# Side-chain choices in a minibinder for a Pectobacterium DUF3168 protein

The target was a DUF3168 domain-containing protein from Pectobacterium, possibly a single domain of it.

Target sequence: MTETDIYPLISDLSGGNVYPYIIPLNAEGEPAISPPWVVFSFVSQPSADVLCGPAETTSSVQFDVYAKTIAQAREICAEVIAALSPLAPGNQMLTQGHDTESSLYRCTAELQFID

Starting minibinder: SLLLRRVKSIIRQKVSKEEKAKQFAEILLEEAKEYSPELRKVLEEFAEKLKNAKSEKEIKKARKEFKEKVDALPPDLIHDGKKYMAFAKAIFNN

Modelled complex:
């Protein structure tokens, strides 16, 4: 599974502000786009005993939604999860927070995909 | 994350792109130690080319060669390589 399997399903969400790994930054290192936005990244999973485990076809992908309000961040995060339903993700984990540096609210979904 | 903070710090500096390339190369060498030999080699080669780059054109060439090598990695390594491609883009395309 790659970014090209994920992006088409969610590309219209958050007003089209969907990026892998890092959002566009300006020359001052600040966001070059306005919230809300979605950043997604494949997350390496630690494996203490890979030799004994099943053949790994699992991809873990983290989706970070940033918005000016927690309600908007949660709403977009729910839209992301719903848009990814054709891939039948498992092991959903949700967290929320406030990013002091950006003064934005964050909703994070970590989903697992089996190919 | 610490990596993102270091990258933002490089972006903000009022120094040449060649100096930014040297600083990013140091980050790449530190990060490479945590990866398997195949990805480590690709990251180290990119870092060496960035350290020796004398112009923006040489930086662009190093980035293009890095992308080609990342695209040739096994599926379980490609995503880690693409992360560093995205950070390089953030540093050098501003």
């Amino acid at each position: 599974m790659t970014e090209t399997d994920i992006y088409p399903l969610i590309s219209d969400l958050s007003g089209g502000n969907v990026y892998p790994y890092i959002i566009p930054l300006n020359a001052e290192g600040e966001p070059a786009i306005s919230p809300p936005w979605v950043v997604f990244s494949f997350v390496s999973q630690p494996s203490a005993d890979v030799l004994c485990g099943p053949a790994e076809t699992t991809s873990s992908v983290q989706f970070d939604v940033y918005a000016k309000t927690i309600a908007q961040a949660r709403e977009i995060c729910a839209e992301v999860i719903a848009a990814l339903s054709p891939l039948a993700p498992g092991n959903q984990m949700l967290t929320q927070g406030h990013d002091t540096e950006s003064s934005l609210y964050r909703c994070t979904a970590e989903l697992q995909f089996i190919d | 994350s610490l990596l993102l903070r270091r990258v933002k710090s490089i972006i903000r500096q009022k120094v040449s792109k060649e100096e930014k390339a040297k600083q990013f190369a140091e980050i790449l060498l530190e990060e490479a130690k945590e990866y398997s030999p195949e990805l480590r080699k690709v990251l180290e080669e990119f870092a060496e080319k960035l350290k020796n780059a004398k112009s923006e054109k040489e930086i662009k060439k190093a980035r293009k060669e890095f992308k080609e090598k990342v695209d040739a990695l096994p599926p379980d390594l490609i995503h880690d390589g693409k992360k560093y491609m995205a950070f390089a883009k953030a540093i050098f395309n501003n």

All structures and binding effects described here were computed, and none was measured.

## Round 1

Mutating binder alanine 90 to asparagine, in helix 5, was predicted to strengthen binding. Ala90 had only grazed target Ile22, whereas Asn90 packed against target Leu25 and hydrogen-bonded to its backbone. An amide probably suited this spot because loops often leave backbone groups free to pair. The variant became the template, the best design so far and the basis for further mutations.

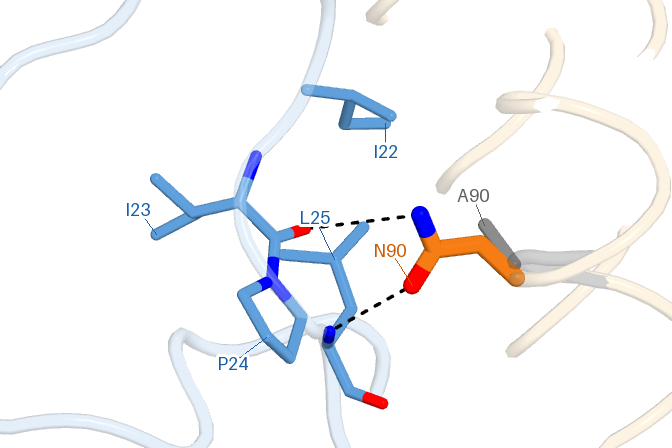
Alanine 90 to asparagine near target Ile22 to Leu25, with the old side chain gray, the new one orange and target residues blue. Here and below, any dashes link polar atoms that lie close in one sampled model; the text goes by what most predictions agree on, which may be fewer bonds.

## Round 2

Arginine 12 to tyrosine in helix 1, together with asparagine 94 to serine at the binder's C-terminus, ranked far lower. Arg12 had rested on target Glu28, and Asn94 had hydrogen-bonded to the backbone of target Leu25. No reliable binding pose emerged. Losing positive charge near an acidic loop may have mattered, as may the shorter reach of serine.

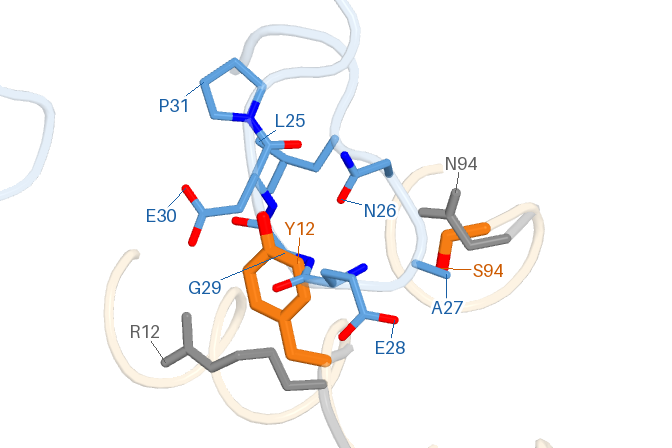
Arginine 12 to tyrosine and asparagine 94 to serine, overlaid on the template's pose beside target Leu25 to Pro31.

## Round 3

Lysine 14 to arginine, in the binder loop after helix 1, left predicted affinity essentially unchanged. Although Lys14 had formed a salt bridge with target Glu28 in the starting model, it made no persistent contact in the template, and neither did arginine. The mutation was not kept.

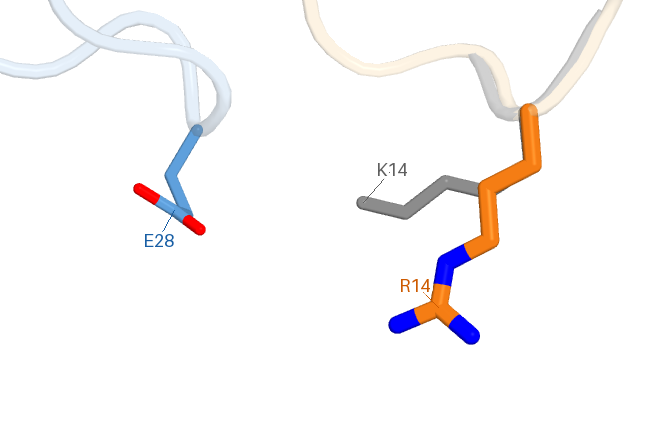
Lysine 14 to arginine, shown with target Glu28.

## Round 4

With lysine 82 mutated to leucine in helix 5, the modelled interface deteriorated. Lys82 had formed a salt bridge with target Glu3, while leucine only brushed that residue and target Tyr21. A purely hydrophobic side chain was plausibly a poor neighbor for the carboxylate, especially with so little packing in return.

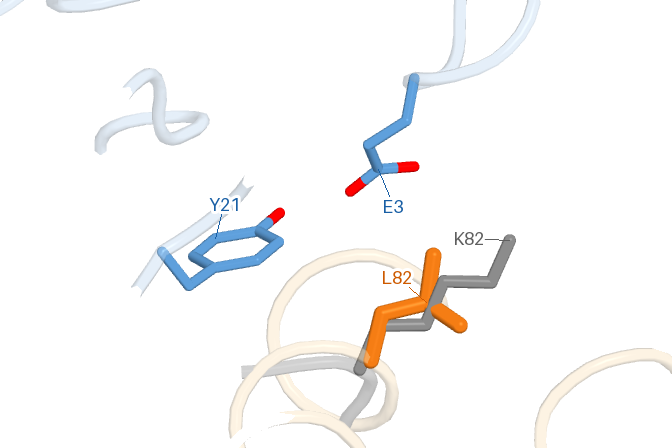
Lysine 82 to leucine beside target Glu3 and Tyr21.

## Round 5

Isoleucine 11 to methionine in helix 1 and histidine 79 to isoleucine in helix 5 were together predicted to weaken binding sharply. Ile11 had lain against target Leu25, Ala27 and Gly29. His79 had packed on target Thr2 and Phe42 and hydrogen-bonded to the backbone of target Met1, which an isoleucine side chain cannot do. The variant could not be placed confidently, and either mutation might have been responsible.

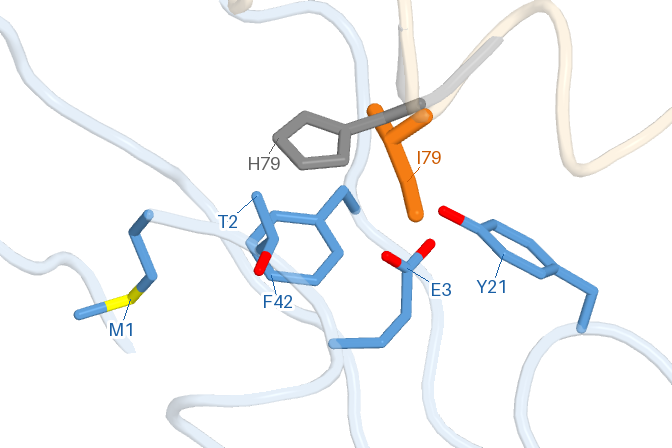
Histidine 79 to isoleucine, overlaid on the template's pose among target Met1, Thr2, Glu3, Tyr21 and Phe42.

## Round 6

Lysine 8 to glutamate in helix 1, with alanine 86 to proline and phenylalanine 87 to isoleucine in helix 5, gave much lower predicted affinity. Lys8 had packed on target Leu25 and paired with target Glu101. Ala86 had grazed target Tyr21 and Ile22, and Phe87 had packed on the latter. No dependable pose remained. Charge repulsion, a proline-distorted helix and the lost aromatic ring were all possible causes.

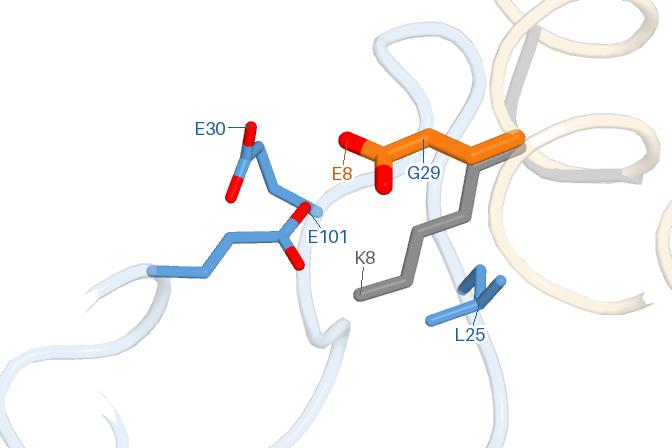
Lysine 8 to glutamate, overlaid on the template's pose near target Leu25, Gly29, Glu30 and Glu101.

## Round 7

The predicted effect of phenylalanine 87 to tyrosine was positive, and this variant became the template. Both rings packed against target Ile22. Tyrosine preserved the aromatic surface and added a hydroxyl, but no new hydrogen bond appeared, so the contacts did not explain the gain.

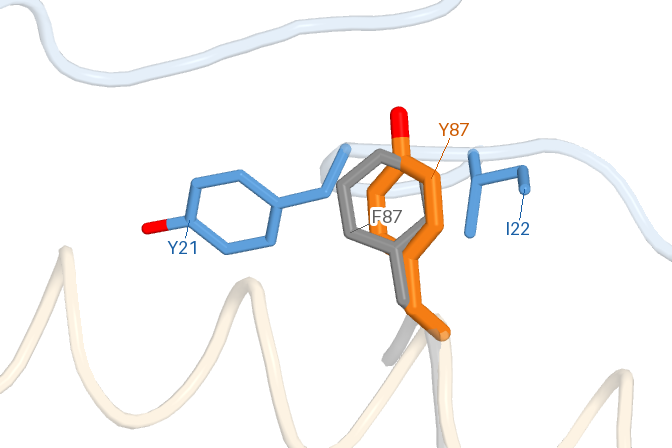
Phenylalanine 87 to tyrosine beside target Tyr21 and Ile22.

## Round 8

Lysine 82 to glutamine ranked about level with the template and was not adopted. Like leucine earlier, glutamine gave up the salt bridge to target Glu3 and only skimmed that residue and target Tyr21. The comparison suggested that polarity mattered more here than the salt bridge itself.

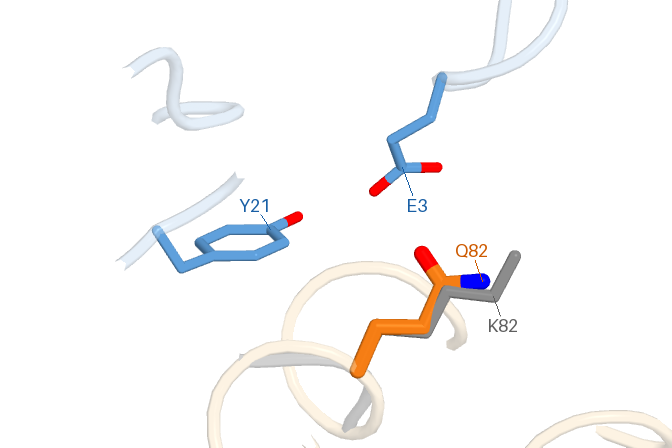
Lysine 82 to glutamine, shown with target Glu3 and Tyr21.

## Round 9

Mutating asparagine 90 to phenylalanine made the modelled interface deteriorate severely. In the template, Asn90 had hydrogen-bonded to the backbone of target Ile23 and Leu25 and packed on Leu25. With phenylalanine, no credible pose was found. The ring could not supply those bonds and was probably too bulky for a site that had accepted alanine.

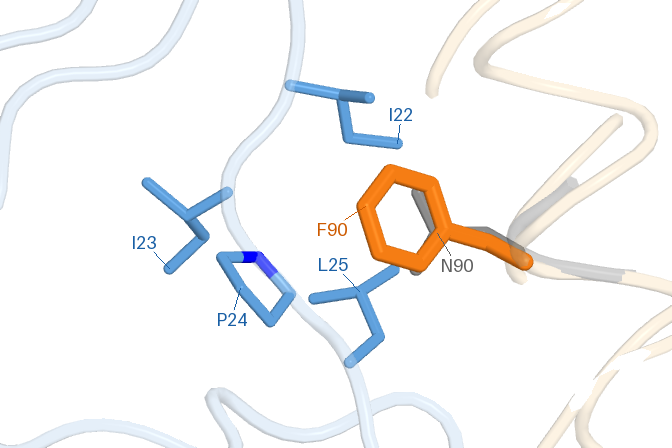
Asparagine 90 to phenylalanine beside target Ile22, Ile23, Pro24 and Leu25.

## Round 10

Asparagine 94 to lysine had a roughly neutral predicted effect, so the template stood. Lys94 retained the hydrogen bond to the backbone of target Leu25 and the packing on target Asn26, losing only the contact with target Ala27. This terminal position apparently tolerated another polar residue that could reach the loop.

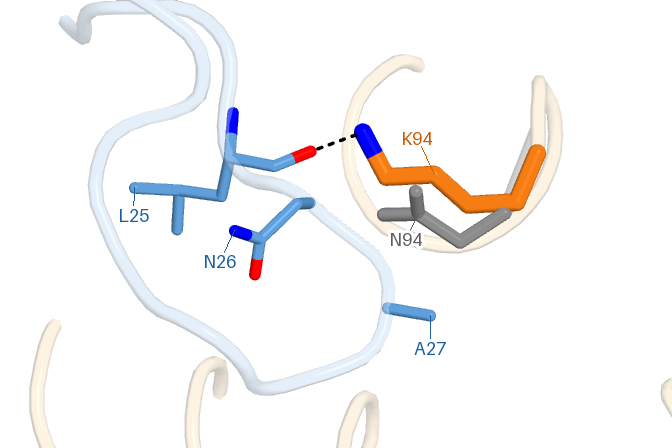
Asparagine 94 to lysine near target Leu25, Asn26 and Ala27.

## Round 11

Tyrosine 87 to lysine was predicted to weaken binding greatly. The ring had packed on target Ile22, and without it the binder's placement became uncertain. Since phenylalanine and tyrosine both supported this contact, a flexible, charged side chain was probably a poor substitute for their broad nonpolar face.

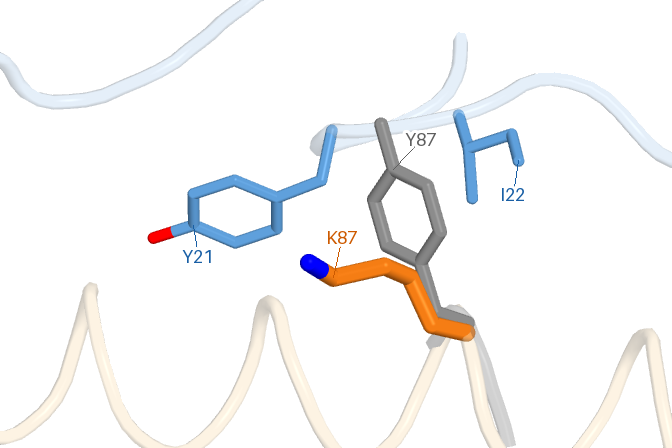
Tyrosine 87 to lysine, overlaid on the template's pose beside target Tyr21 and Ile22.

## Round 12

Aspartate 80 to asparagine and lysine 83 to tyrosine, both in helix 5, combined with asparagine 94 to tryptophan, ranked lower. Position 80 still hydrogen-bonded to target Ser44, and position 83 still packed on target Tyr21. Trp94, however, lost its hold on target Leu25 to Ala27, and binder His79 lost a backbone hydrogen bond to target Tyr21. These losses may have outweighed new packing by binder Lys8 on target Gly29 and binder Ala86 on target Tyr21.

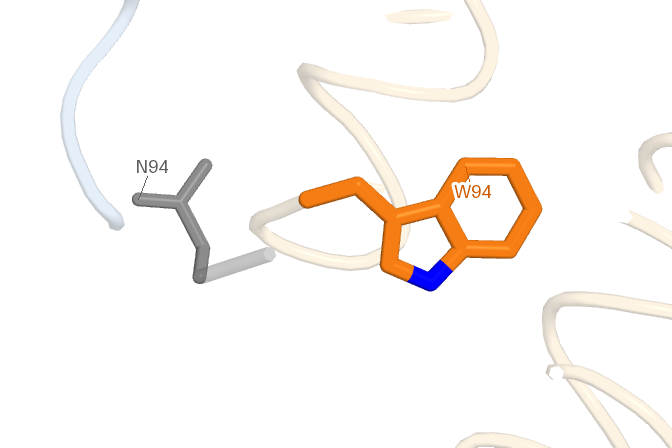
Asparagine 94 to tryptophan, with the earlier binder overlaid on the new pose and no target residue near enough to draw.

## Round 13

Predicted affinity was far lower after lysine 8 to threonine, histidine 79 to tryptophan and aspartate 80 to asparagine. Lys8 had only brushed target Leu25 and Gly29, but His79 had engaged target Met1, Thr2, Glu3, Tyr21 and Phe42. The variant had no trustworthy pose. Because Asn80 had preserved the bond to target Ser44 in round 12, crowding by tryptophan or the lost charge at position 8 seemed likelier causes.

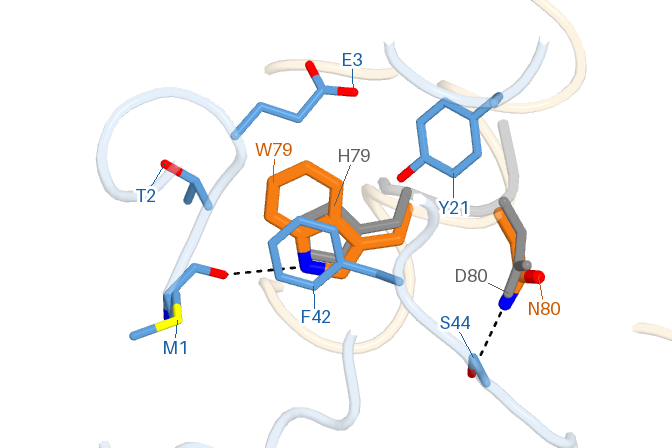
Histidine 79 to tryptophan and aspartate 80 to asparagine among target Met1, Thr2, Glu3, Tyr21, Phe42 and Ser44.

## Round 14

Isoleucine 78 to leucine, lysine 82 to glutamine and alanine 86 to glutamate, all in helix 5, improved the modelled interface. Position 78 went from no lasting contact to grazing target Glu3. Gln82 traded the salt bridge for packing on target Glu3 and Tyr21, and Glu86 packed on target Pro20 and Tyr21, which alanine had scarcely reached. Binder Ile11 lost contact with target Gly29. Fuller packing around the target's Tyr21 may have helped, though no single mutation could be credited. All three entered the template.

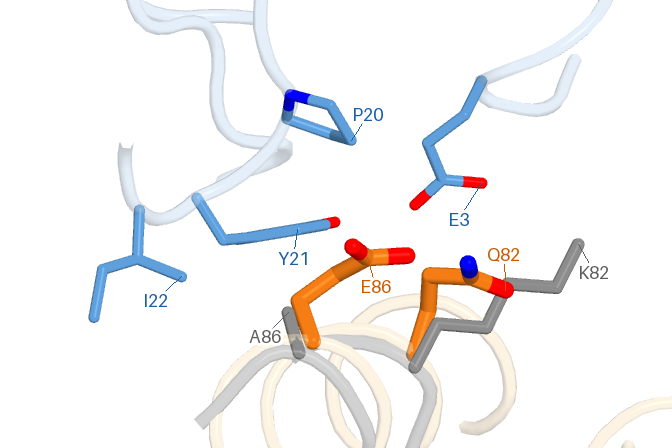
Alanine 86 to glutamate and lysine 82 to glutamine beside target Glu3, Pro20, Tyr21 and Ile22.

## Round 15

Arginine 12 to leucine, leucine 78 to methionine and glutamate 86 to threonine had a strongly negative predicted effect. The original residues had contacted target Glu28, Glu3, and Pro20 with Tyr21, respectively, and the variant yielded no convincing pose. As in round 2, charge was removed beside the acidic loop, but threonine's short reach and lower helix propensity could also have contributed.

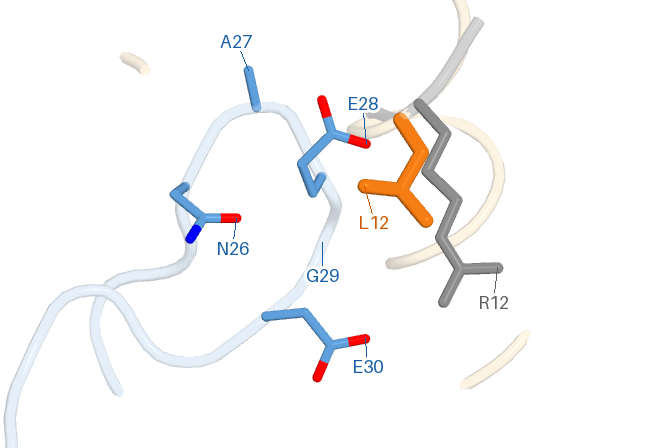
Arginine 12 to leucine, overlaid on the template's pose near target Asn26 to Glu30.

## Round 16

Lysine 8 to arginine, with lysine 67 to glutamate in helix 4, left the ranking about the same and was not retained. Lys8 had packed on target Leu25 and Gly29; arginine instead hydrogen-bonded to the Gly29 backbone and formed a salt bridge with target Glu30. Position 67 made no sustained contact either way. The new bonds thus brought no net predicted gain in this pairing.

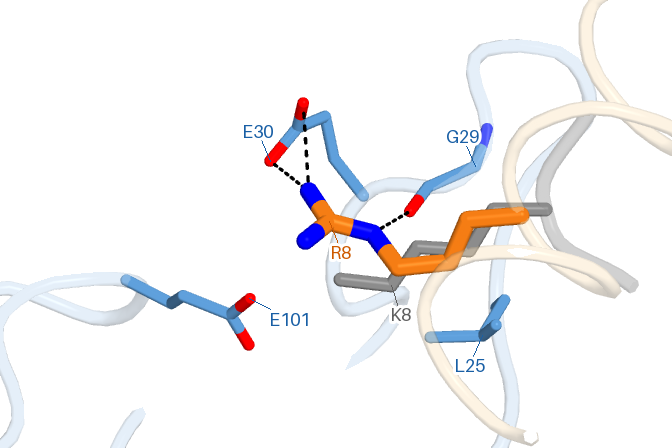
Lysine 8 to arginine near target Leu25, Gly29, Glu30 and Glu101.

## Round 17

Lysine 8 to arginine, now with isoleucine 91 to valine in helix 5, ranked higher, and both were kept. Arg8 packed on target Gly29, hydrogen-bonded to its backbone and formed salt bridges with target Glu30 and Glu101, as suits a broad guanidinium group. Neither residue at position 91 contacted the target consistently. Given round 16, arginine could not take sole credit: valine may have helped indirectly, or Glu67 may have masked a benefit.

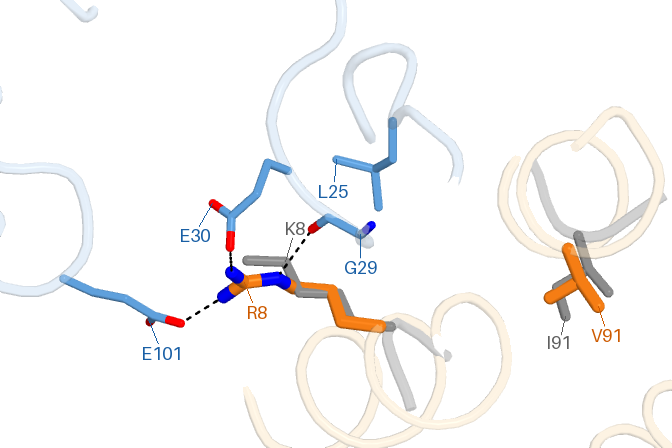
Lysine 8 to arginine and isoleucine 91 to valine, shown with target Leu25, Gly29, Glu30 and Glu101.

## What the predictions favored

The round 17 design was best overall, ranking far above the start with a confidently modelled interface. It carried Arg8, Leu78, Gln82, Glu86, Tyr87, Asn90 and Val91.

Final minibinder: SLLLRRVRSIIRQKVSKEEKAKQFAEILLEEAKEYSPELRKVLEEFAEKLKNAKSEKEIKKARKEFKEKVDALPPDLLHDGQKYMEYAKNVFNN

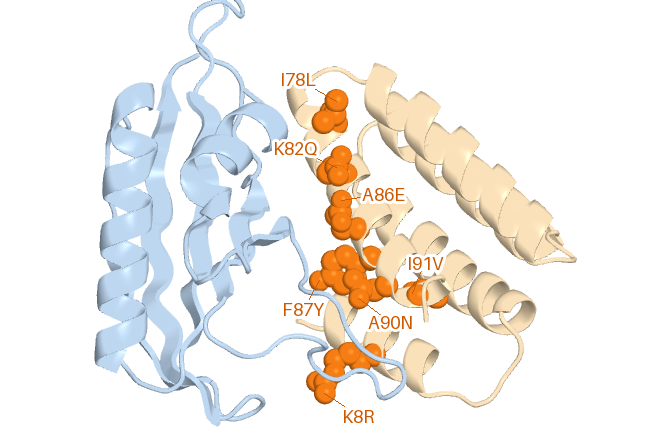
The final complex, with the target pale blue, the binder pale orange and side chains differing from the start as orange spheres.

The predictions favored a binder that followed the target from Pro20 to Glu30. The clearest preferences were an aromatic ring, preferably tyrosine, at binder position 87 against target Ile22, and asparagine at binder position 90 to pair with the loop backbone. Binder Leu4 and Ile11 added nonpolar packing on this loop, while position 94 accepted asparagine or lysine.

Around target Glu3 and Tyr21, the models favored polar side chains long enough to pack, as in binder Gln82, Lys83 and Glu86. They also supported keeping binder His79 at the target's N-terminus and positive charge at binder positions 8 and 12 near the target's glutamates, although those positions were only mutated in combinations.

The substitutions to avoid, according to the predictions, were leucine at binder position 82, lysine at 87 and phenylalanine at 90. Less direct evidence argued against glutamate at 8, proline at 86 and tryptophan at 79 or 94.